The target is methionyl-tRNA formyltransferase from an uncultured Ruminococcus sp.

Target sequence, possibly a single domain of the protein: MLDDSLKPIKQNYDESCYSPMLTKALCPIDFTKTIDEVHNKIRGLSPWPTATAVLGGKKVKLHSSEKTELKGGAPGEITVSHGEMLVACKDGKLLKILELQPEGKKRMSAEAFLLGA

Starting antibody Fv, with heavy (H:) and light (L:) chains each numbered sequentially: VH: QVQLQQSGPGLVKPSQTLSLTCGISGDSINNFLASWNWLRQSPSRGLEWLGRTYYLTSWHNDYAVSMKSRITINPDTSRNQFSLQLNSVTPEDTAVYYCARLSLDFGSDDLEKLAVWGRGTLVTVSS VL: QSVLTQPPSASGTPGQRVTISCSGSSSNIGRGPVNWYQQVPGKPPKLLIYYDNNRPSGVSDRFSGSKSGTSASLAISGLQSEDEADYYCEAASFGEDLFVFGGGTKLTVL

Computed backbone of the complex, before any changes:
Amino acid sequence: MLDDSLKPIKQNYDESCYSPMLTKALCPIDFTKTIDEVHNKIRGLSPWPTATAVLGGKKVKLHSSEKTELKGGAPGEITVSHGEMLVACKDGKLLKILELQPEGKKRMSAEAFLLGA
Amino acid sequence: QVQLQQSGPGLVKPSQTLSLTCGISGDSINNFLASWNWLRQSPSRGLEWLGRTYYLTSWHNDYAVSMKSRITINPDTSRNQFSLQLNSVTPEDTAVYYCARLSLDFGSDDLEKLAVWGRGTLVTVSS
Amino acid sequence: QSVLTQPPSASGTPGQRVTISCSGSSSNIGRGPVNWYQQVPGKPPKLLIYYDNNRPSGVSDRFSGSKSGTSASLAISGLQSEDEADYYCEAASFGEDLFVFGGGTKLTVL
């Protein structure tokens, strides 16, 4: 019924579209962007290759986030409130980090991370 | 291997400030995978968590509600140590005081990384 | 008074299984992780169980933790004389202090 309309388009197997160098350039999150831009980038990079940030000089993966209307801090600065990890973006709005993964460690909720062992 | 060395006076008079220090070897105080805690233990009250300090782009503190008006915990990155100051002490503050490194990372199952406690310091508050 | 409730004492004979209960609320055990500590006289507490039911490496598999609702339990199987110690539960709390302890349970062997 759709045989002629489904004539195959040649697949492009040019692996340059999926270069690890280009993909890695997208992973670091720039908190000098607006909360919408940051949130959408974290979402767009999940589950692969996954957004990254630097905490305490160490790389961490940021798996999920949630926009808030809260304000405070300079871009990239973390506020901890009621068990929540909140990161300031360009517009002064705080982005809630829901799940993160320190390098070499298991993925965990930000609430669990802040409670510790 | 992480080790904690406590120091400070064992006798403090009522109304004065209790001051203790905890030195850290085998880890950096600004390690974001750890929090730096003070606790105490007495026969009448058992174990009590007093507060902590930890680093996430800036220093954060959490204090026990009952202690909030009297307690200060300060990191000292240059000496790789952290302190406890407890103002206006009374005999009810007599206890063994502990510093502890507690992990902010559940991914490790190594006891040495999950929880490390100092030996404890008996502080007696008496005239 | 401790925020978490433990029995003040427990006892058993070598080889038996003993459980120590820890009762809390929806703001602590019902929401956050529970840890267990063993304390031998003259020493600081030692972590036995973290995040409800995990054992650190080096802790005997005779120790196990469990949690249901607002209560937690520590089980010690194959009881040995070296298990004679004080045992404390600890929970994260969002309604009061960040971490709260039970009053401790003195375990006597024989």

All structures and shifts in binding described here are computed predictions, and none has been confirmed by measurement.

## Trial 1: light-chain position 99

For L:F99M, predicted binding is much lower than for the starting design, which serves as the parent. L:Phe99, in CDR-L3, rests against Leu115 on a target helix. Methionine is also hydrophobic, but it replaces a rigid ring with a flexible chain that may support the site less well. The variant has no reliable pose, so its contacts are unknown, and the parent stays.

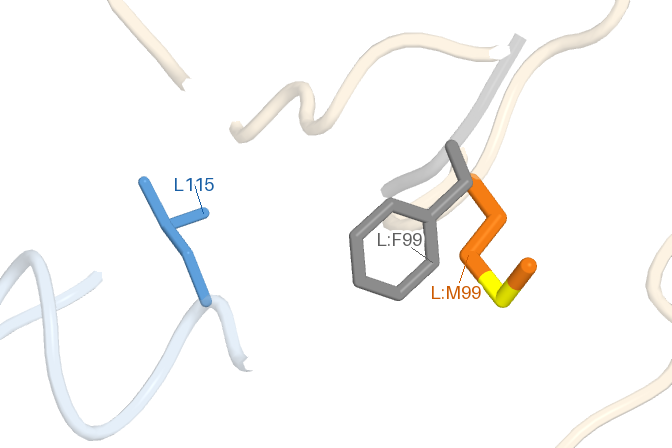
L:F99M beside target Leu115, with the old side chain gray, the new one orange and the target blue. Here and below, any dashes link polar atoms that lie close in one sampled model; only those that persist from model to model count as bonds in the text.

## Trial 2: light-chain position 98

If L:L98V is applied, binding is expected to go down. L:Leu98 also lies against target Leu115. Valine is one carbon shorter and branches closer to the backbone, so it may fall short of that partner, though the modeled complex is too uncertain to show this. Leucine is kept.

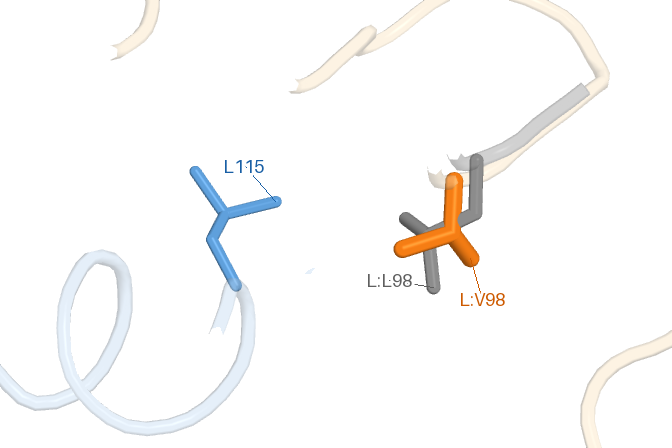
L:L98V with target Leu115.

## Trial 3: heavy-chain positions 103 and 104

What is modeled here is H:S103M+H:L104V, and it appears to impair binding severely. In the parent's CDR-H3, H:Ser103 makes a backbone-to-backbone hydrogen bond with target Ala117, while H:Leu104 nestles against target Phe113 and Leu114. The variant cannot be placed with confidence, and this trial alone cannot assign the loss to either change. The pair is dropped.

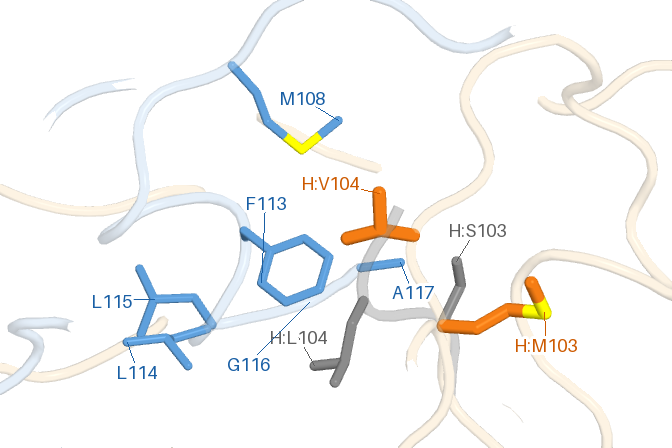
H:S103M+H:L104V laid onto the parent's pose, with target Met108 and Phe113 through Ala117.

## Trial 4: heavy-chain position 57

The predicted binding outlook for H:T57V is strongly negative. H:Thr57, in CDR-H2, both touches Ile78 on a target strand and hydrogen-bonds to its backbone. Valine has nearly the same shape but carries a methyl in place of the hydroxyl. No dependable pose emerges, but such a close substitution suggests that the polar group matters. Threonine stays.

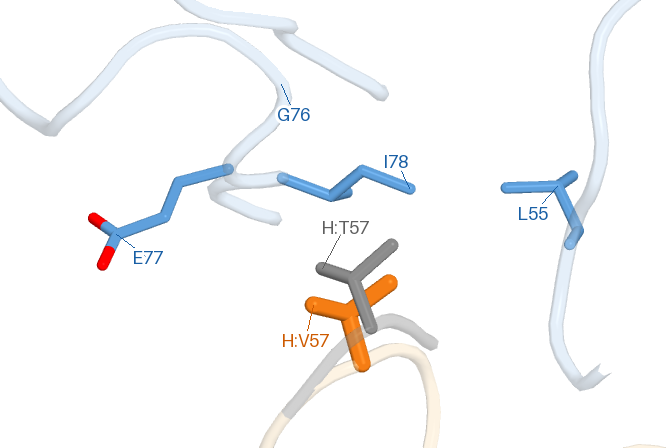
H:T57V with target Leu55, Gly76, Glu77 and Ile78.

## Trial 5: light-chain position 33

Set against the parent, the L:P33Y variant is predicted to bind far more weakly. L:Pro33, in CDR-L1, is another of the residues around target Leu115. Tyrosine could crowd that spot, and removing proline could loosen the loop. Without a trustworthy pose these explanations cannot be separated, and the change is discarded.

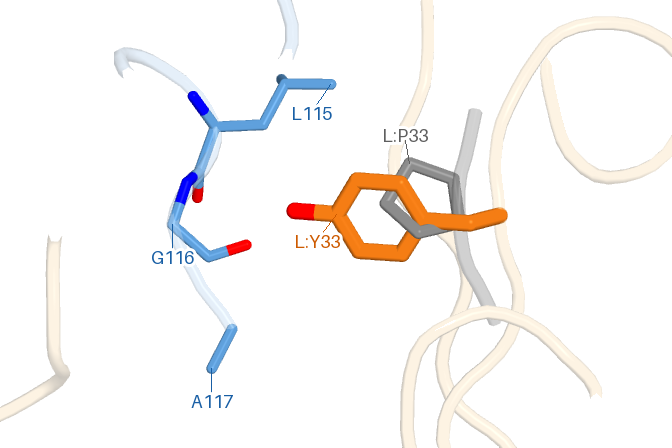
L:P33Y laid onto the parent's pose, with target Leu115, Gly116 and Ala117.

## Trial 6: heavy-chain position 104

For H:L104Y, computed binding is much lower. The parent's H:Leu104 sits against target Phe113 and Leu114, and the variant has no convincing placement. A plausible reading is that a space suited to leucine cannot take a long, rigid ring with a polar tip. Leucine is retained.

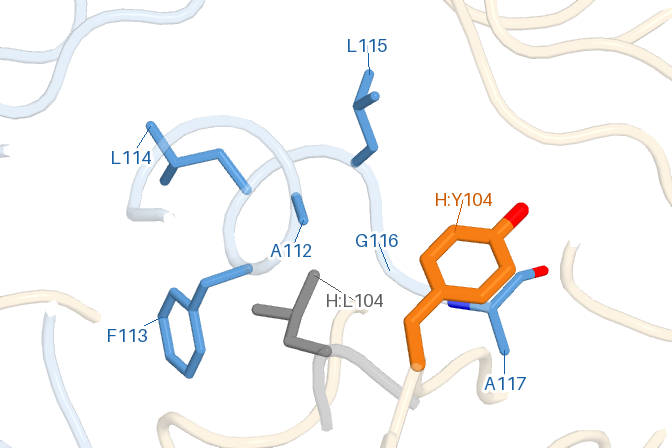
H:L104Y laid onto the parent's pose, with target Ala112 through Ala117.

## Trial 7: heavy-chain position 103

If H:S103M is applied alone, binding is predicted to go up. Where H:Ser103 had a backbone hydrogen bond to target Ala117, H:Met103 only grazes Gly116 and Ala117. Elsewhere, H:Leu104 gains contact with target Gly116, and L:Phe94 with target His82 and Gly83. The salt bridge from L:Arg31 to target Glu111 disappears, as do the contacts of L:Ala92 and L:Phe99 with target Leu115.

The benefit may therefore come from a resettling of the interface more than from methionine's own contacts. The result also points to H:L104V as the liability in trial 3, at least alongside methionine. This variant becomes the parent.

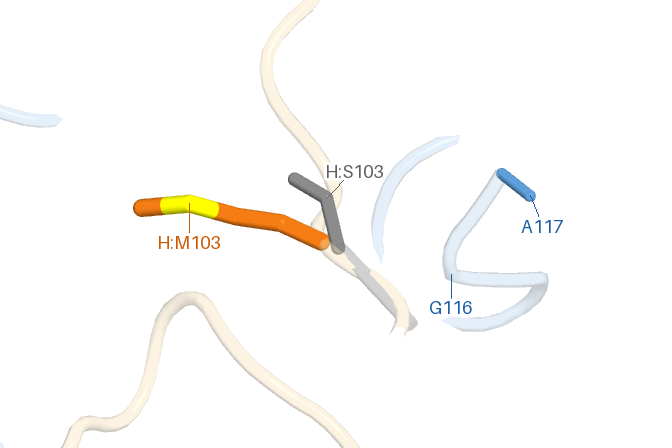
H:S103M with target Gly116 and Ala117.

## Trial 8: heavy-chain position 52

Modeling H:R52G suggests that it greatly impairs binding. In the current parent, H:Arg52 of CDR-H2 hydrogen-bonds to the backbone of target Leu114 and Leu115. These lie at the end of the helix, where exposed carbonyl oxygens typically welcome a positively charged donor. Glycine has no side chain to offer them, and the variant finds no reliable pose. It is set aside.

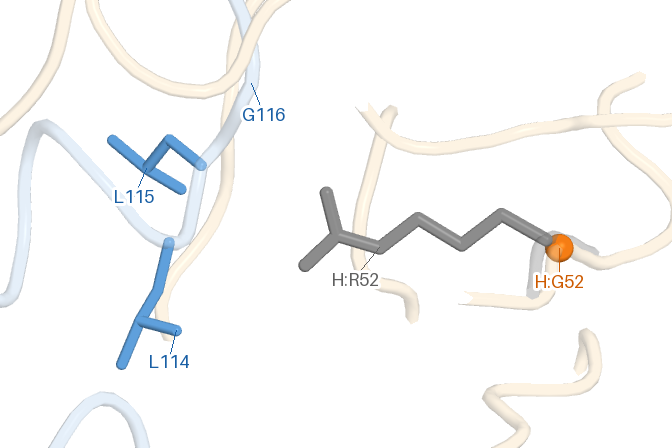
H:R52G laid onto the parent's pose, with target Leu114, Leu115 and Gly116.

## Trial 9: heavy-chain position 52

For H:R52S, the computed outlook for binding is strongly negative. Serine can donate a hydrogen bond, but it is uncharged and probably too short to reach the target backbone at Leu114 and Leu115. The pose is again uncertain. Taken with glycine, this suggests that the site needs arginine's reach, its charge or both, and H:Arg52 stays.

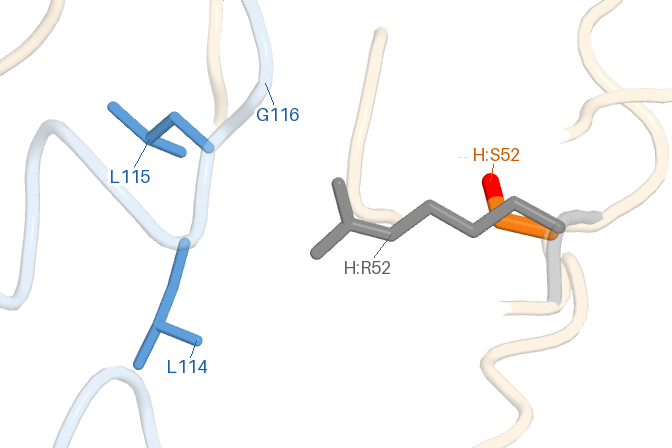
H:R52S laid onto the parent's pose, with target Leu114, Leu115 and Gly116.

## Trial 10: heavy-chain position 104

Compared with the parent that now carries H:Met103, the H:L104Y variant is far inferior in predicted binding. Here H:Leu104 contacts target Ala112, Phe113 and Gly116, a somewhat different setting from trial 6, yet tyrosine again yields no credible complex. Since the smaller valine also fared poorly in trial 3, the position seems to select for leucine's shape. The parent is unchanged.

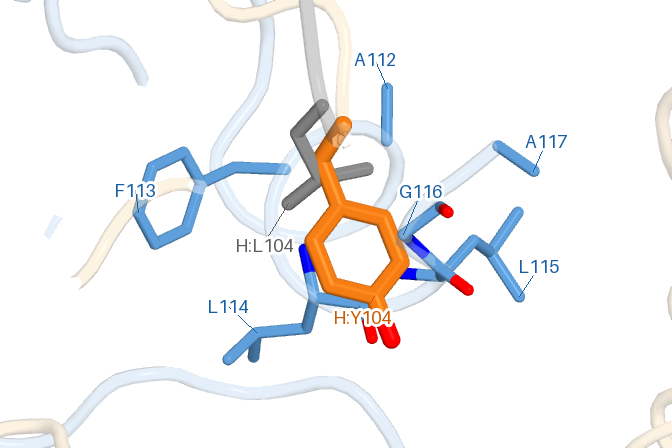
H:L104Y laid onto the parent's pose, with target Ala112 through Ala117.

## Trial 11: heavy-chain position 114

For H:L114G, predicted binding is higher. Neither H:Leu114 in the binder's CDR-H3 nor the glycine replacing it makes steady contact with the target, so contacts do not explain the gain. Glycine might let the loop adopt a more suitable conformation, but that is conjecture. The change is carried forward.

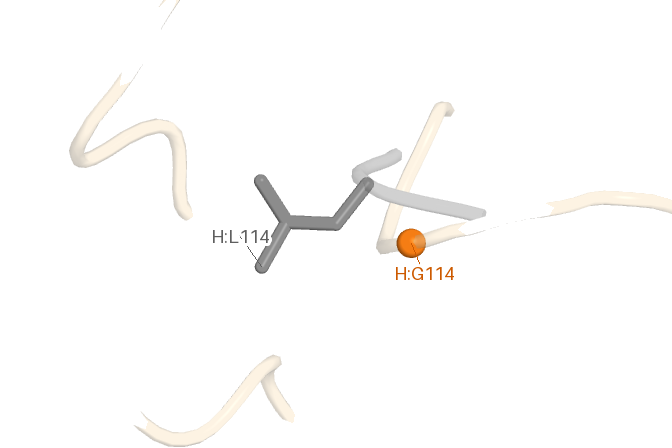
H:L114G, with no target residue near enough to be drawn.

## Trial 12: heavy-chain position 58 and light-chain position 90

If H:S58H+L:E90R is applied, binding is expected to rise. H:Ser58 only brushes target Ile78, whereas the larger H:His58 lies against target Glu77, an acidic residue that could suit its polar ring. L:Glu90, in CDR-L3, has no steady target contact, while L:Arg90 just reaches target Gly116 and Ala117, bringing positive charge toward the end of the target chain.

H:Leu33 also gains contact with target Phe113, and H:Phe106 with target Ala117. Neither change is tested alone, so the credit belongs to the pair, and both enter the parent.

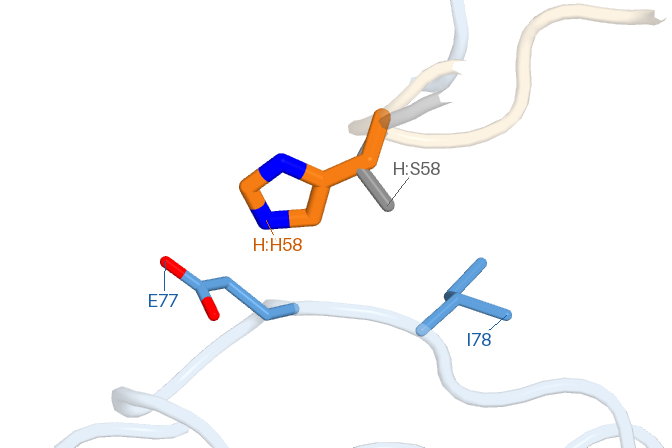
H:S58H with target Glu77 and Ile78.

## Trial 13: heavy-chain position 56

When H:L56V is modeled, it appears to weaken binding sharply. H:Leu56, in CDR-H2, touches both target Ile78 and Phe113, bridging a strand and the helix. The shorter valine probably cannot span the two, although there is no reliable pose to check. Leucine remains.

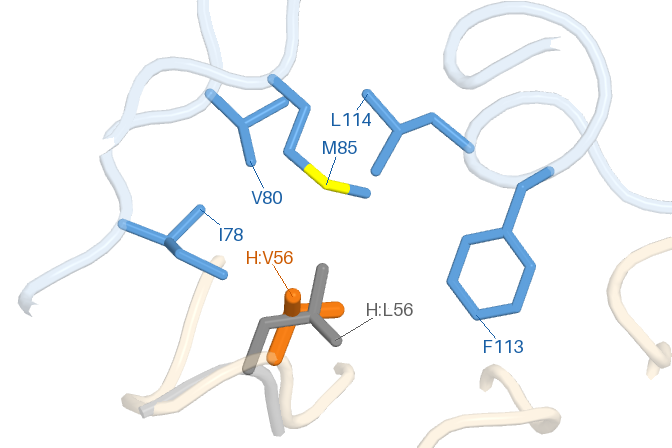
H:L56V laid onto the parent's pose, with target Ile78, Val80, Met85, Phe113 and Leu114.

## Trial 14: heavy-chain position 54

The predicted binding outlook for H:Y54A is negative. The ring of H:Tyr54, in CDR-H2, covers target Leu114, whereas alanine keeps no steady target contact. H:Thr57 picks up contact with target Glu77, and H:His60 with target Thr79, but these apparently do not make up for the lost hydrophobic packing. Tyrosine is kept.

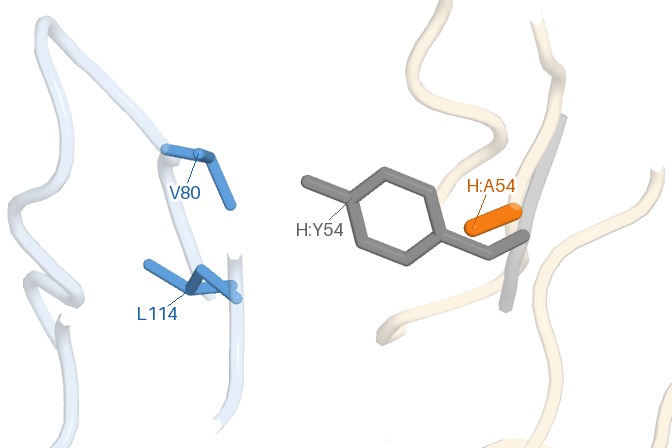
H:Y54A with target Val80 and Leu114.

## The resulting design

The best design is the one from trial 12, carrying H:S58H+H:S103M+H:L114G+L:E90R. It is predicted to bind far better than the starting design, and its interface is modeled with confidence.

Final sequence: VH: QVQLQQSGPGLVKPSQTLSLTCGISGDSINNFLASWNWLRQSPSRGLEWLGRTYYLTHWHNDYAVSMKSRITINPDTSRNQFSLQLNSVTPEDTAVYYCARLMLDFGSDDLEKGAVWGRGTLVTVSS VL: QSVLTQPPSASGTPGQRVTISCSGSSSNIGRGPVNWYQQVPGKPPKLLIYYDNNRPSGVSDRFSGSKSGTSASLAISGLQSEDEADYYCRAASFGEDLFVFGGGTKLTVL

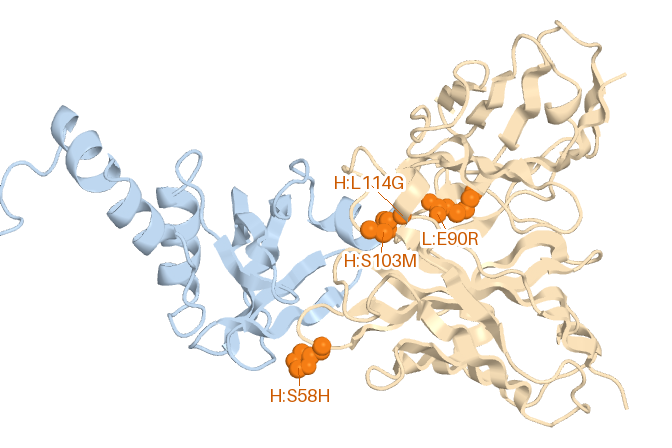
The whole final complex, with the target pale blue, the binder pale orange and side chains that differ from the start as orange spheres.

## What this target wants

The predictions favor well-fitted hydrophobic side chains around the target's Phe113, Leu114 and Leu115. That means leucine at H:56 and H:104, tyrosine at H:54 and proline at L:33. L:Leu98 and L:Phe99 are also preferred over the replacements tried, although neither is among the final contacts. Three aromatic residues, never varied, spread the interface further: H:Phe32 meets target Leu55, Lys58, Val60, Pro102 and Phe113; H:Phe106 meets Met108, Ala112 and Ala117; and L:Phe94 meets His82, Gly83 and the helix.

The favored polar anchors bond to the target's backbone: the long, charged H:Arg52 at Leu114 and Leu115, and the hydroxyl-bearing H:Thr57 at Ile78. In the final model, the main chain of H:Met103 also bonds to target Ala117, and H:Ser108 bonds to target Lys105.

The modeled gains come from positions with little or no side-chain contact to begin with: methionine at H:103, glycine at H:114, and histidine at H:58 together with arginine at L:90. The predictions argue against shortening the contacting leucines to valine, putting tyrosine at H:104 or L:33, removing the rings at H:54 or L:99, and stripping the hydrogen-bonding groups from H:Arg52 or H:Thr57.